The target is a haloacid dehalogenase from Dictyobacter.

Target sequence: MKYEAVIFDLFGTLVDNFPPIAFRQLLTQIADVLQAPAEEFIHIWNGELWPRRVRGEFATMHETFRYVCARLGVEPGEEQLEQAARMRYDYSRRSLVPRVDTVETLRCLKEAGYARALISDCSMEIPQLWESSALAPLIDVPIFSCVVKLKKPDPHIYALAFERLGIPAERCLYVGDGGSRELTGATDAGMQAVLICAPHEKEKGHGEHQQEVDGWQGPRIETVKEVLALVDETLEV

Starting nanobody, numbered sequentially: QLQLVESGGGLVQAGGSMRLSCAASRNLRSYLMGWHRQAPGKQRELVAKIIVKRTRYADSVKGRFTISRDNTKNTVYLQMNSLKVEDTAVYYCAAFDFVYAQEYWGQGTQVTVSS

Folding the sequences together gives this model.
Amino acid sequence: MKYEAVIFDLFGTLVDNFPPIAFRQLLTQIADVLQAPAEEFIHIWNGELWPRRVRGEFATMHETFRYVCARLGVEPGEEQLEQAARMRYDYSRRSLVPRVDTVETLRCLKEAGYARALISDCSMEIPQLWESSALAPLIDVPIFSCVVKLKKPDPHIYALAFERLGIPAERCLYVGDGGSRELTGATDAGMQAVLICAPHEKEKGHGEHQQEVDGWQGPRIETVKEVLALVDETLEV
Amino acid sequence: QLQLVESGGGLVQAGGSMRLSCAASRNLRSYLMGWHRQAPGKQRELVAKIIVKRTRYADSVKGRFTISRDNTKNTVYLQMNSLKVEDTAVYYCAAFDFVYAQEYWGQGTQVTVSS
Repeated sequence: MKYEAVIFDLFGTLVDNFPPIAFRQLLTQIADVLQAPAEEFIHIWNGELWPRRVRGEFATMHETFRYVCARLGVEPGEEQLEQAARMRYDYSRRSLVPRVDTVETLRCLKEAGYARALISDCSMEIPQLWESSALAPLIDVPIFSCVVKLKKPDPHIYALAFERLGIPAERCLYVGDGGSRELTGATDAGMQAVLICAPHEKEKGHGEHQQEVDGWQGPRIETVKEVLALVDETLEV
Repeated sequence: QLQLVESGGGLVQAGGSMRLSCAASRNLRSYLMGWHRQAPGKQRELVAKIIVKRTRYADSVKGRFTISRDNTKNTVYLQMNSLKVEDTAVYYCAAFDFVYAQEYWGQGTQVTVSS
């Protein structure tokens, strides 16, 4: 076999990305609960706070909300923080619903003897929700940026996957929807990388994510199940 | 919170065999599992660990010890063959949680190899 493992991105790959409009609506509702000005709250949350959250700078959602509120001159009560945290966790729990072909594909890979790993740039709520997700029983090695305090495309995050899998880079296939130059990082780490771009998620917004997708010269797929043919042409769903 | 309980230790003659068990309080699917030991006056050292598709052993035990796991029983084993007096130590089961990057340790079980 050419490959012994498949390493997946999470959002935009095994599950859908956050729809931008729905996520902005969530953040507006959270800001309202916290009595924070919504526009400024969202600006901080999606802007400077994103790289800090995914590198694990905040231990809890309460700490994160307190930080943003303090920046905005707001001091929410404990009940407001609990409600905001519950809203944020509930949204993330629903976002961990696998795509229609994810579970069967991961089962087929498992039965065929391929190790499955995950590398996700995410904040603390994802590892906290992980064990109750449909994905947890199907992933051997989950790596969360906020836990390991590394972010794609840092080569050390990919090296952790190789170490924890016990499988060298050249025997790993990487699958992601782009963003944070993850596919470039996977390629530089010695893996074959594959872009997945679901038809319902073709638009990646503006900036670096869209640029990586537009410039990608390597293999492209639209569905998770197409991974089966890439690792072994005798595996068909 | 993960709980680890070792069993199977005791006294054995040199050249003999012994099997240690480590029972976990929950599924070990997302854990790196291993055995460590600490001889009197020495630092705790890795003996064996099991990584997804391969096992790793300290040079001093390679070929004599075998680590395995049974996920249906939430149990990790250390089969120790051709035991030597130098293998006398307290043996600890250890787990590393990939999800939270945390270590968990059992209480330890004494293995004594007599000449």

All structures and binding effects here are computed predictions, not laboratory measurements.

## Mutant 1: V99->T

Q: In the binder's CDR3, V99 rests against target P127 and F144. What does V99->T do?

A: Predicted affinity decreases, and no reliable pose emerges. In this template, a hydroxyl may be a poor replacement for a methyl beside two nonpolar rings.

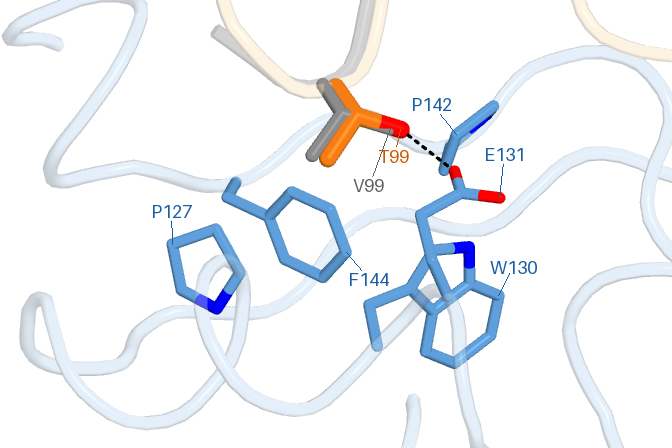
V99->T near target P127 and F144, with the old side chain gray, the new one orange and target residues blue. Dashes in these pictures mark polar contacts in a single prediction; the text counts only contacts that most of the models share.

## Mutant 2: R29->G

Q: R29 in CDR1 forms a salt bridge with target E131, hydrogen-bonds to the A136 backbone and touches A136 and P137. How does R29->G fare?

A: It comes out behind in the prediction and cannot be placed confidently. Glycine offers no side chain for these contacts and may also loosen the loop.

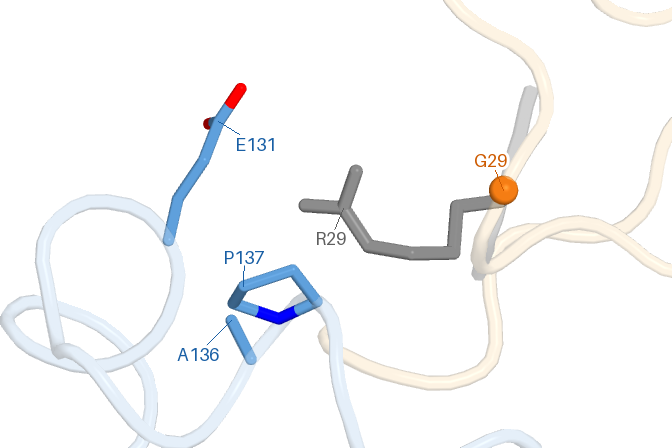
R29->G beside target E131, A136 and P137.

## Mutant 3: F96->S

Q: F96 in CDR3 only grazes target R164. What follows from F96->S?

A: The predicted effect is negative, with an uncertain pose. So faint a contact does not explain this; perhaps the ring supports the loop's shape.

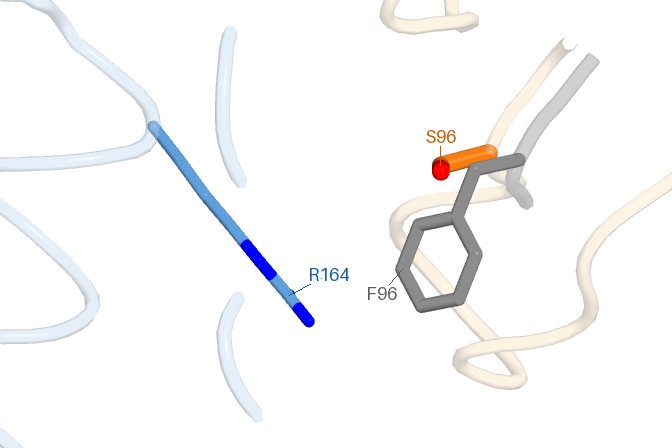
F96->S beside target R164.

## Mutant 4: Y100->P

Q: Y100 in CDR3 lies against target P127 and Q128 and hydrogen-bonds to the P127 backbone. What about Y100->P?

A: It is predicted to be severely damaging, and no dependable pose is found. Proline removes the aromatic ring and restricts the backbone, either of which could be responsible.

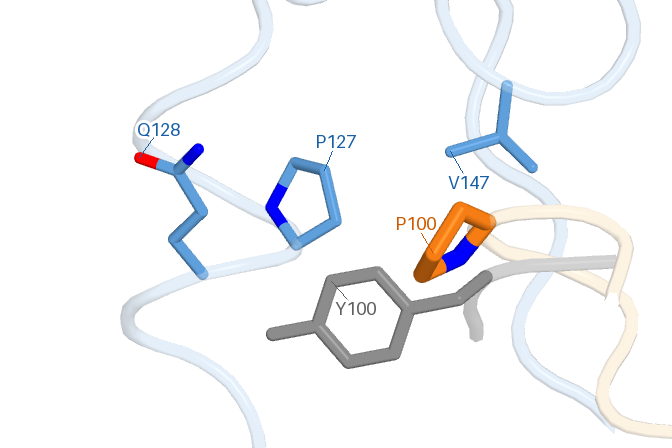
Y100->P overlaid on the earlier pose, near target P127, Q128 and V147.

## Mutant 5: Y100->F

Q: Y100->F keeps the ring that meets target P127 and Q128 but drops its hydroxyl. What happens?

A: Predicted affinity increases, and this mutant becomes the template. F100 loses the hydrogen bond, retains both packing partners and adds target M124. The less polar ring may settle more easily beside methionine.

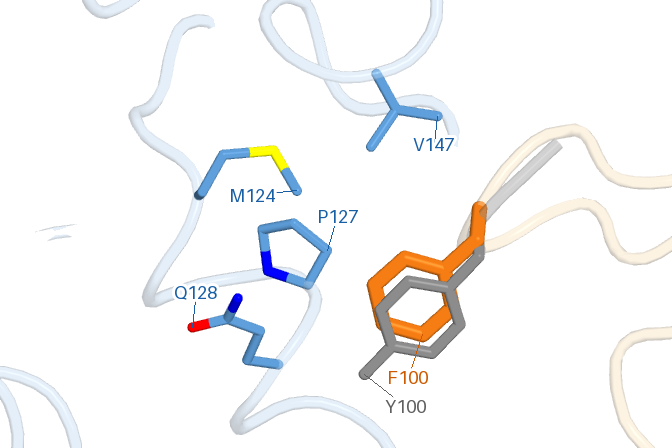
Y100->F beside target M124, P127 and Q128.

## Mutant 6: R54->E

Q: In this template, R54 in CDR2 forms a salt bridge with target E4, hydrogen-bonds to the G166 backbone and touches I167. What does the charge reversal R54->E do?

A: It is superior by the score and is carried forward. E54 merely brushes target G166, but binder K53 gains a backbone-to-backbone hydrogen bond with target L165 and contact with I167. The benefit may come from the loop resettling.

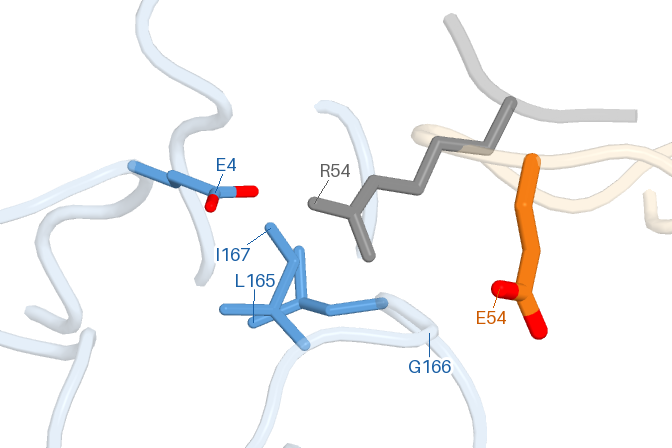
R54->E near target E4, L165, G166 and I167.

## Mutant 7: R29->N, S30->N, Y31->T

Q: In CDR1, R29 engages target E131, A136 and P137, while binder S30 touches target P142 and binder Y31 has no lasting contact. How do R29->N, S30->N and Y31->T fare together?

A: They come out ahead in the prediction and join the template. N29 keeps only target P137, and T31 stays unengaged. N30 retains target P142 and hydrogen-bonds to W130 and the backbones of A136 and I139. Binder V99 and F100 pick up contact with target W130 and M124, respectively.

The N30 amide, able to both donate and accept hydrogen bonds, is a plausible contributor, but this mutant isolates no single substitution.

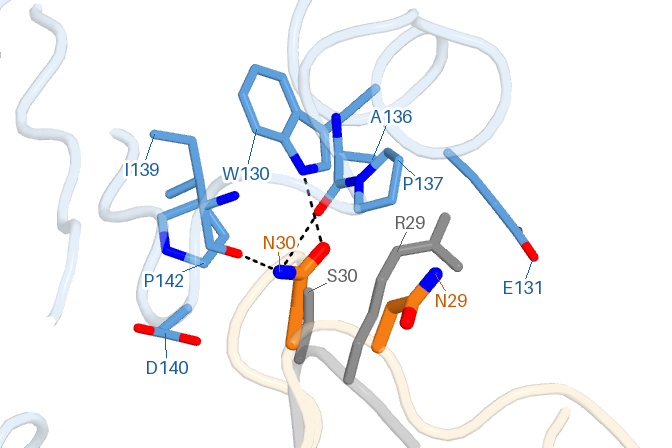
S30->N and R29->N near target W130, A136, P137 and I139.

## Mutant 8: I51->L, V52->G, E54->R, D97->H

Q: In CDR2, I51 touches target L165, V52 meets target D140 and L165, and E54 skims target G166. D97 in CDR3 has no regular partner. What comes of combining I51->L, V52->G, E54->R and D97->H?

A: The predicted effect is positive, giving a new template. L51 rests on target D140, G52 loses contact and H97 grazes target E131. The restored R54 forms a salt bridge with target E4, hydrogen-bonds to the E4 and G113 backbones and touches I167. Binder F100 gains target V147, while binder K53 lets go of target G113, A115 and I167.

The preferred residue at binder position 54 may depend on its neighbours, although the four effects cannot be separated.

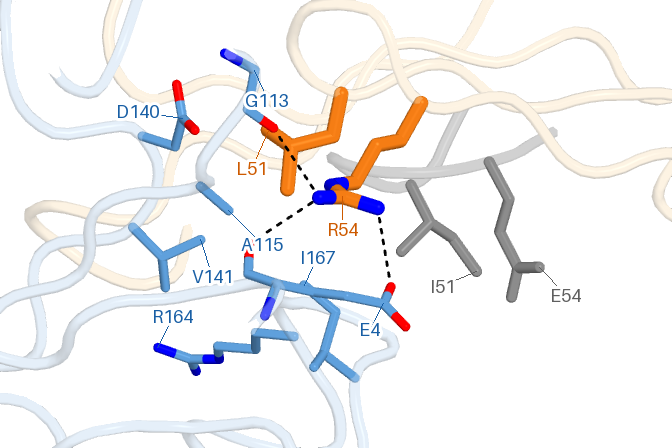
E54->R and I51->L near target E4, G113, D140 and I167.

## Mutant 9: N30->V, T31->A, H97->R

Q: Binder N30 hydrogen-bonds to target W130, A136 and I139, while binder T31 and H97 lightly touch target D140 and E131, respectively. What do N30->V, T31->A and H97->R do?

A: Predicted affinity decreases sharply. R97 gains a salt bridge with target E131, but V30 only touches target P137 and A31 has no stable contact. Binder N29 and F100 lose target P137 and V147, respectively. Valine's inability to replace the amide's hydrogen bonds is a likely cause, though not an isolated one.

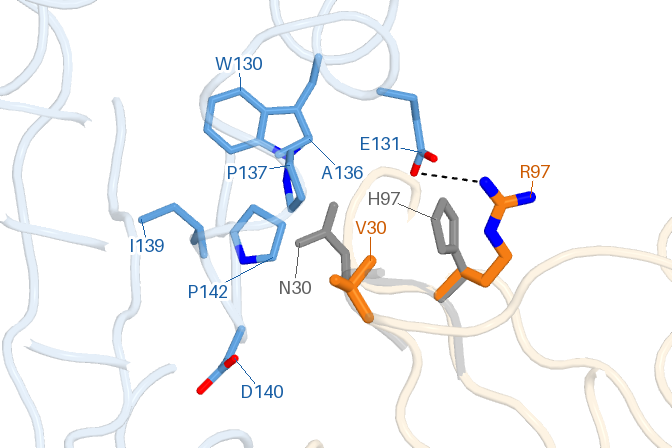
N30->V and H97->R near target W130, E131 and P137.

## Mutant 10: L51->Y, F98->L, V99->Y, F100->P

Q: Binder L51 touches target D140, and binder F98, V99 and F100 cover a largely nonpolar target surface including M124, P127, V141, P142 and F144. What about L51->Y, F98->L, V99->Y and F100->P together?

A: The mutant is far inferior by the score and lacks a trustworthy pose. Reshaping three adjacent CDR3 residues probably spoils their fit. Proline at 100 is suspect, given mutant 4, but any of the substitutions may contribute.

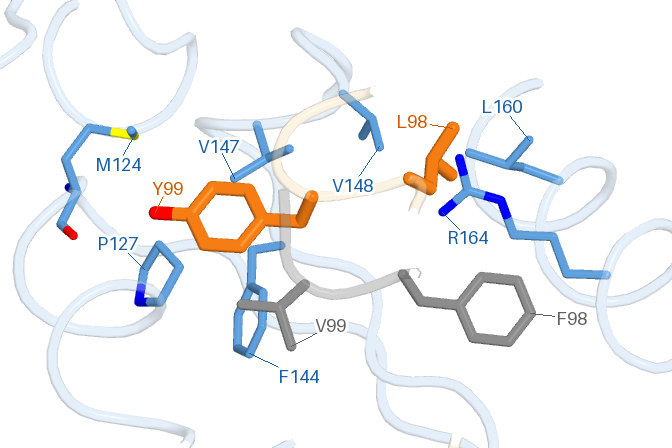
F98->L and V99->Y overlaid on the earlier pose, near target P127, F144 and R164.

## Mutant 11: N30->K

Q: Binder N30 sits against target P142 while bonding to W130, A136 and I139. How does N30->K fare alone?

A: It comes out far behind in the prediction. K30 trades those contacts for a salt bridge with target E131, and target P137 and V147 again lose binder N29 and F100. The site seems to need a short amide's geometry, which a long, charged chain cannot supply.

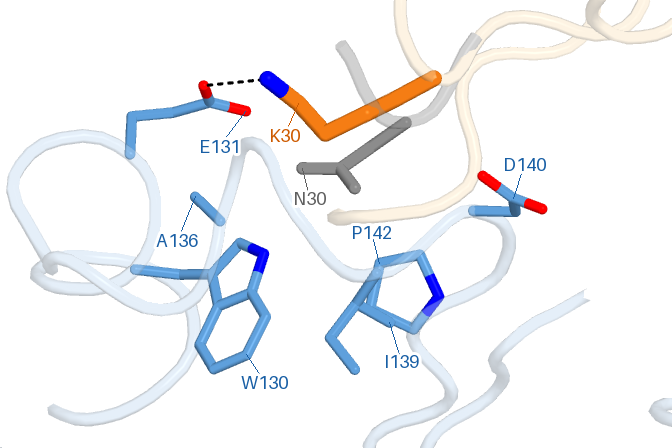
N30->K near target W130, E131, A136 and I139.

## Mutant 12: A101->D

Q: A101 in CDR3 just reaches target V147 and R164. What does A101->D change?

A: It is predicted to be tolerated, without a clear gain, so the template stays. D101 packs against target V147 and forms a salt bridge with R164. Meanwhile binder F96 loses target R164 and binder V99 loses target F144, possibly cancelling the benefit.

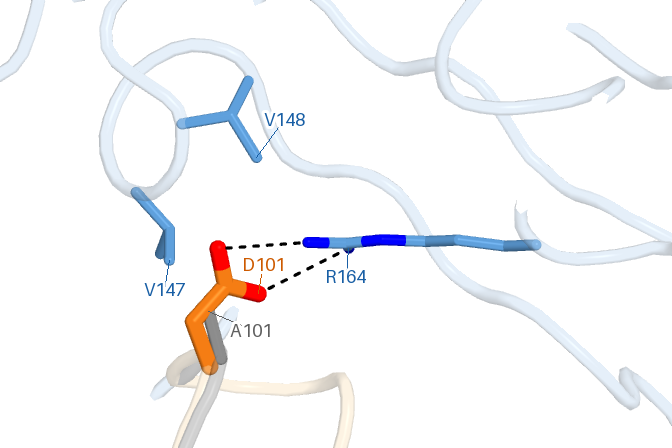
A101->D beside target V147, V148 and R164.

## Mutant 13: L32->E, K53->G, H97->L, V99->T

Q: Binder L32 and K53 have no persistent contacts, H97 skims target E131, and V99 meets target P127, W130 and F144. What follows from L32->E, K53->G, H97->L and V99->T?

A: Predicted affinity is about unchanged, and the template stands. E32, G53 and L97 make no lasting contact, T99 keeps valine's partners, and F100 loses target V147. Threonine's similar shape may suffice here, unlike in mutant 1, or the other substitutions may mask a cost.

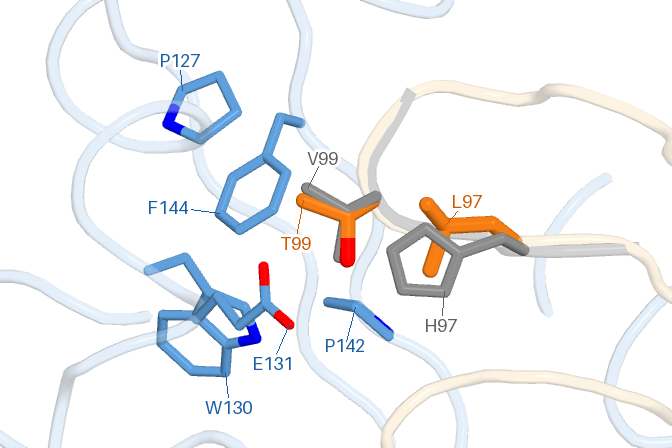
V99->T and H97->L near target P127, W130, E131 and F144.

## Mutant 14: F100->Y

Q: Binder F100 now touches target M124, P127, Q128 and V147. What happens when F100->Y restores the hydroxyl?

A: The two are roughly level by the score, and F100 stays. Y100 keeps only target P127, so the contacts do not explain the tie. Phenylalanine's earlier advantage apparently depends on the surrounding design.

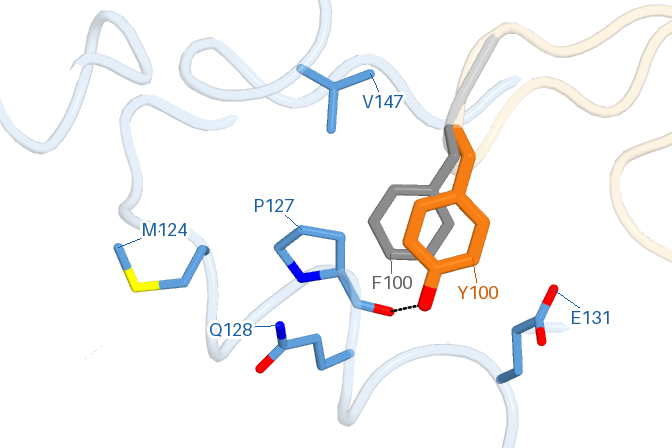
F100->Y near target M124, P127, Q128 and V147.

## Mutant 15: A101->W

Q: Binder A101 makes only glancing contact with target V147 and R164. What does the bulkier A101->W do?

A: The predicted effect is neutral, and alanine is kept. W101 spreads over target I143, V148, L160 and R164, while binder F100 loses target V147. There seems to be room for bulk, but little net reward.

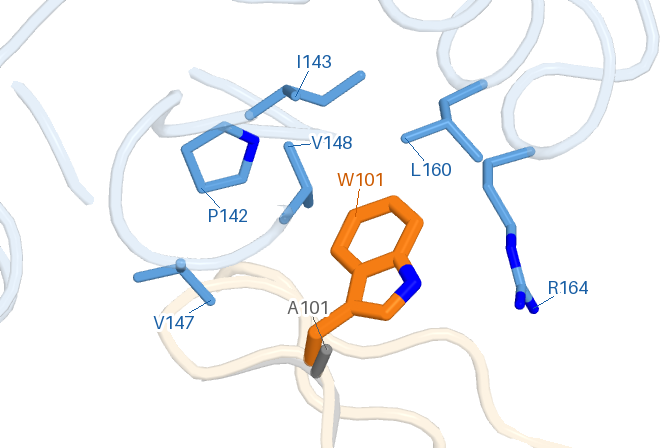
A101->W near target I143, V148, L160 and R164.

## Mutant 16: F98->V

Q: F98 in CDR3 lies against target V141, P142 and R164. How does F98->V fare?

A: It is predicted to be highly damaging. V98 touches the same three residues, so the list of partners does not explain the drop. A small branched side chain probably covers them less fully than a broad ring.

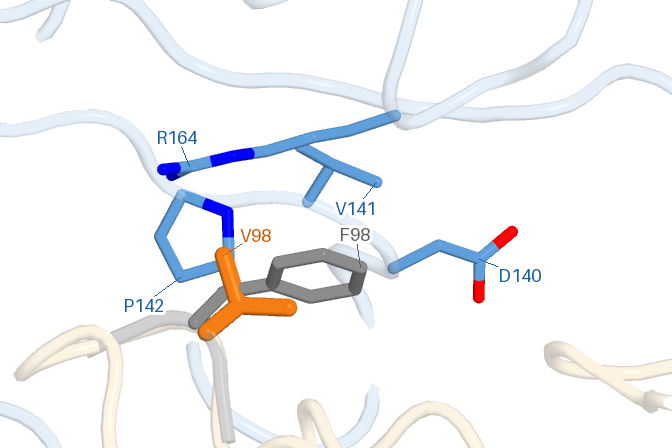
F98->V beside target V141, P142 and R164.

## What this target wants

The best design is mutant 8, far ahead of the start in the prediction and with a confidently modelled interface. It carries R29->N, S30->N, Y31->T, I51->L, V52->G, D97->H and Y100->F, with position 54 back to arginine.

Final sequence: QLQLVESGGGLVQAGGSMRLSCAASRNLNNTLMGWHRQAPGKQRELVAKILGKRTRYADSVKGRFTISRDNTKNTVYLQMNSLKVEDTAVYYCAAFHFVFAQEYWGQGTQVTVSS

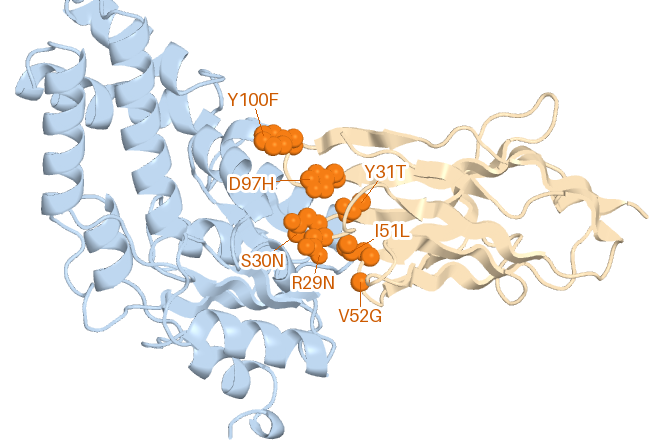
The final complex, with the target pale blue, the binder pale orange and side chains that differ from the start as orange spheres.

The predictions favor a hydrophobic stretch in CDR3: a broad ring at 98 over target V141, P142 and R164, a compact residue at 99 against target P127, W130 and F144, and an aromatic residue at 100 beside target P127. They also favor keeping binder F96. In CDR1, they favor asparagine at 30, hydrogen-bonding to target W130 and the A136 and I139 backbones.

Binder N27, N29, L51 and R54 add contacts with target E131, P137, D140 and E4, respectively, though the preference at 54 appears to depend on context. Binder position 101 accepts aspartate or tryptophan without predicted gain.

The predictions argue against glycine at 29, lysine or probably valine at 30, serine at 96, valine at 98 and proline at 100. A new salt bridge to target E131 does not make up for losing the hydrogen bonds of binder N30.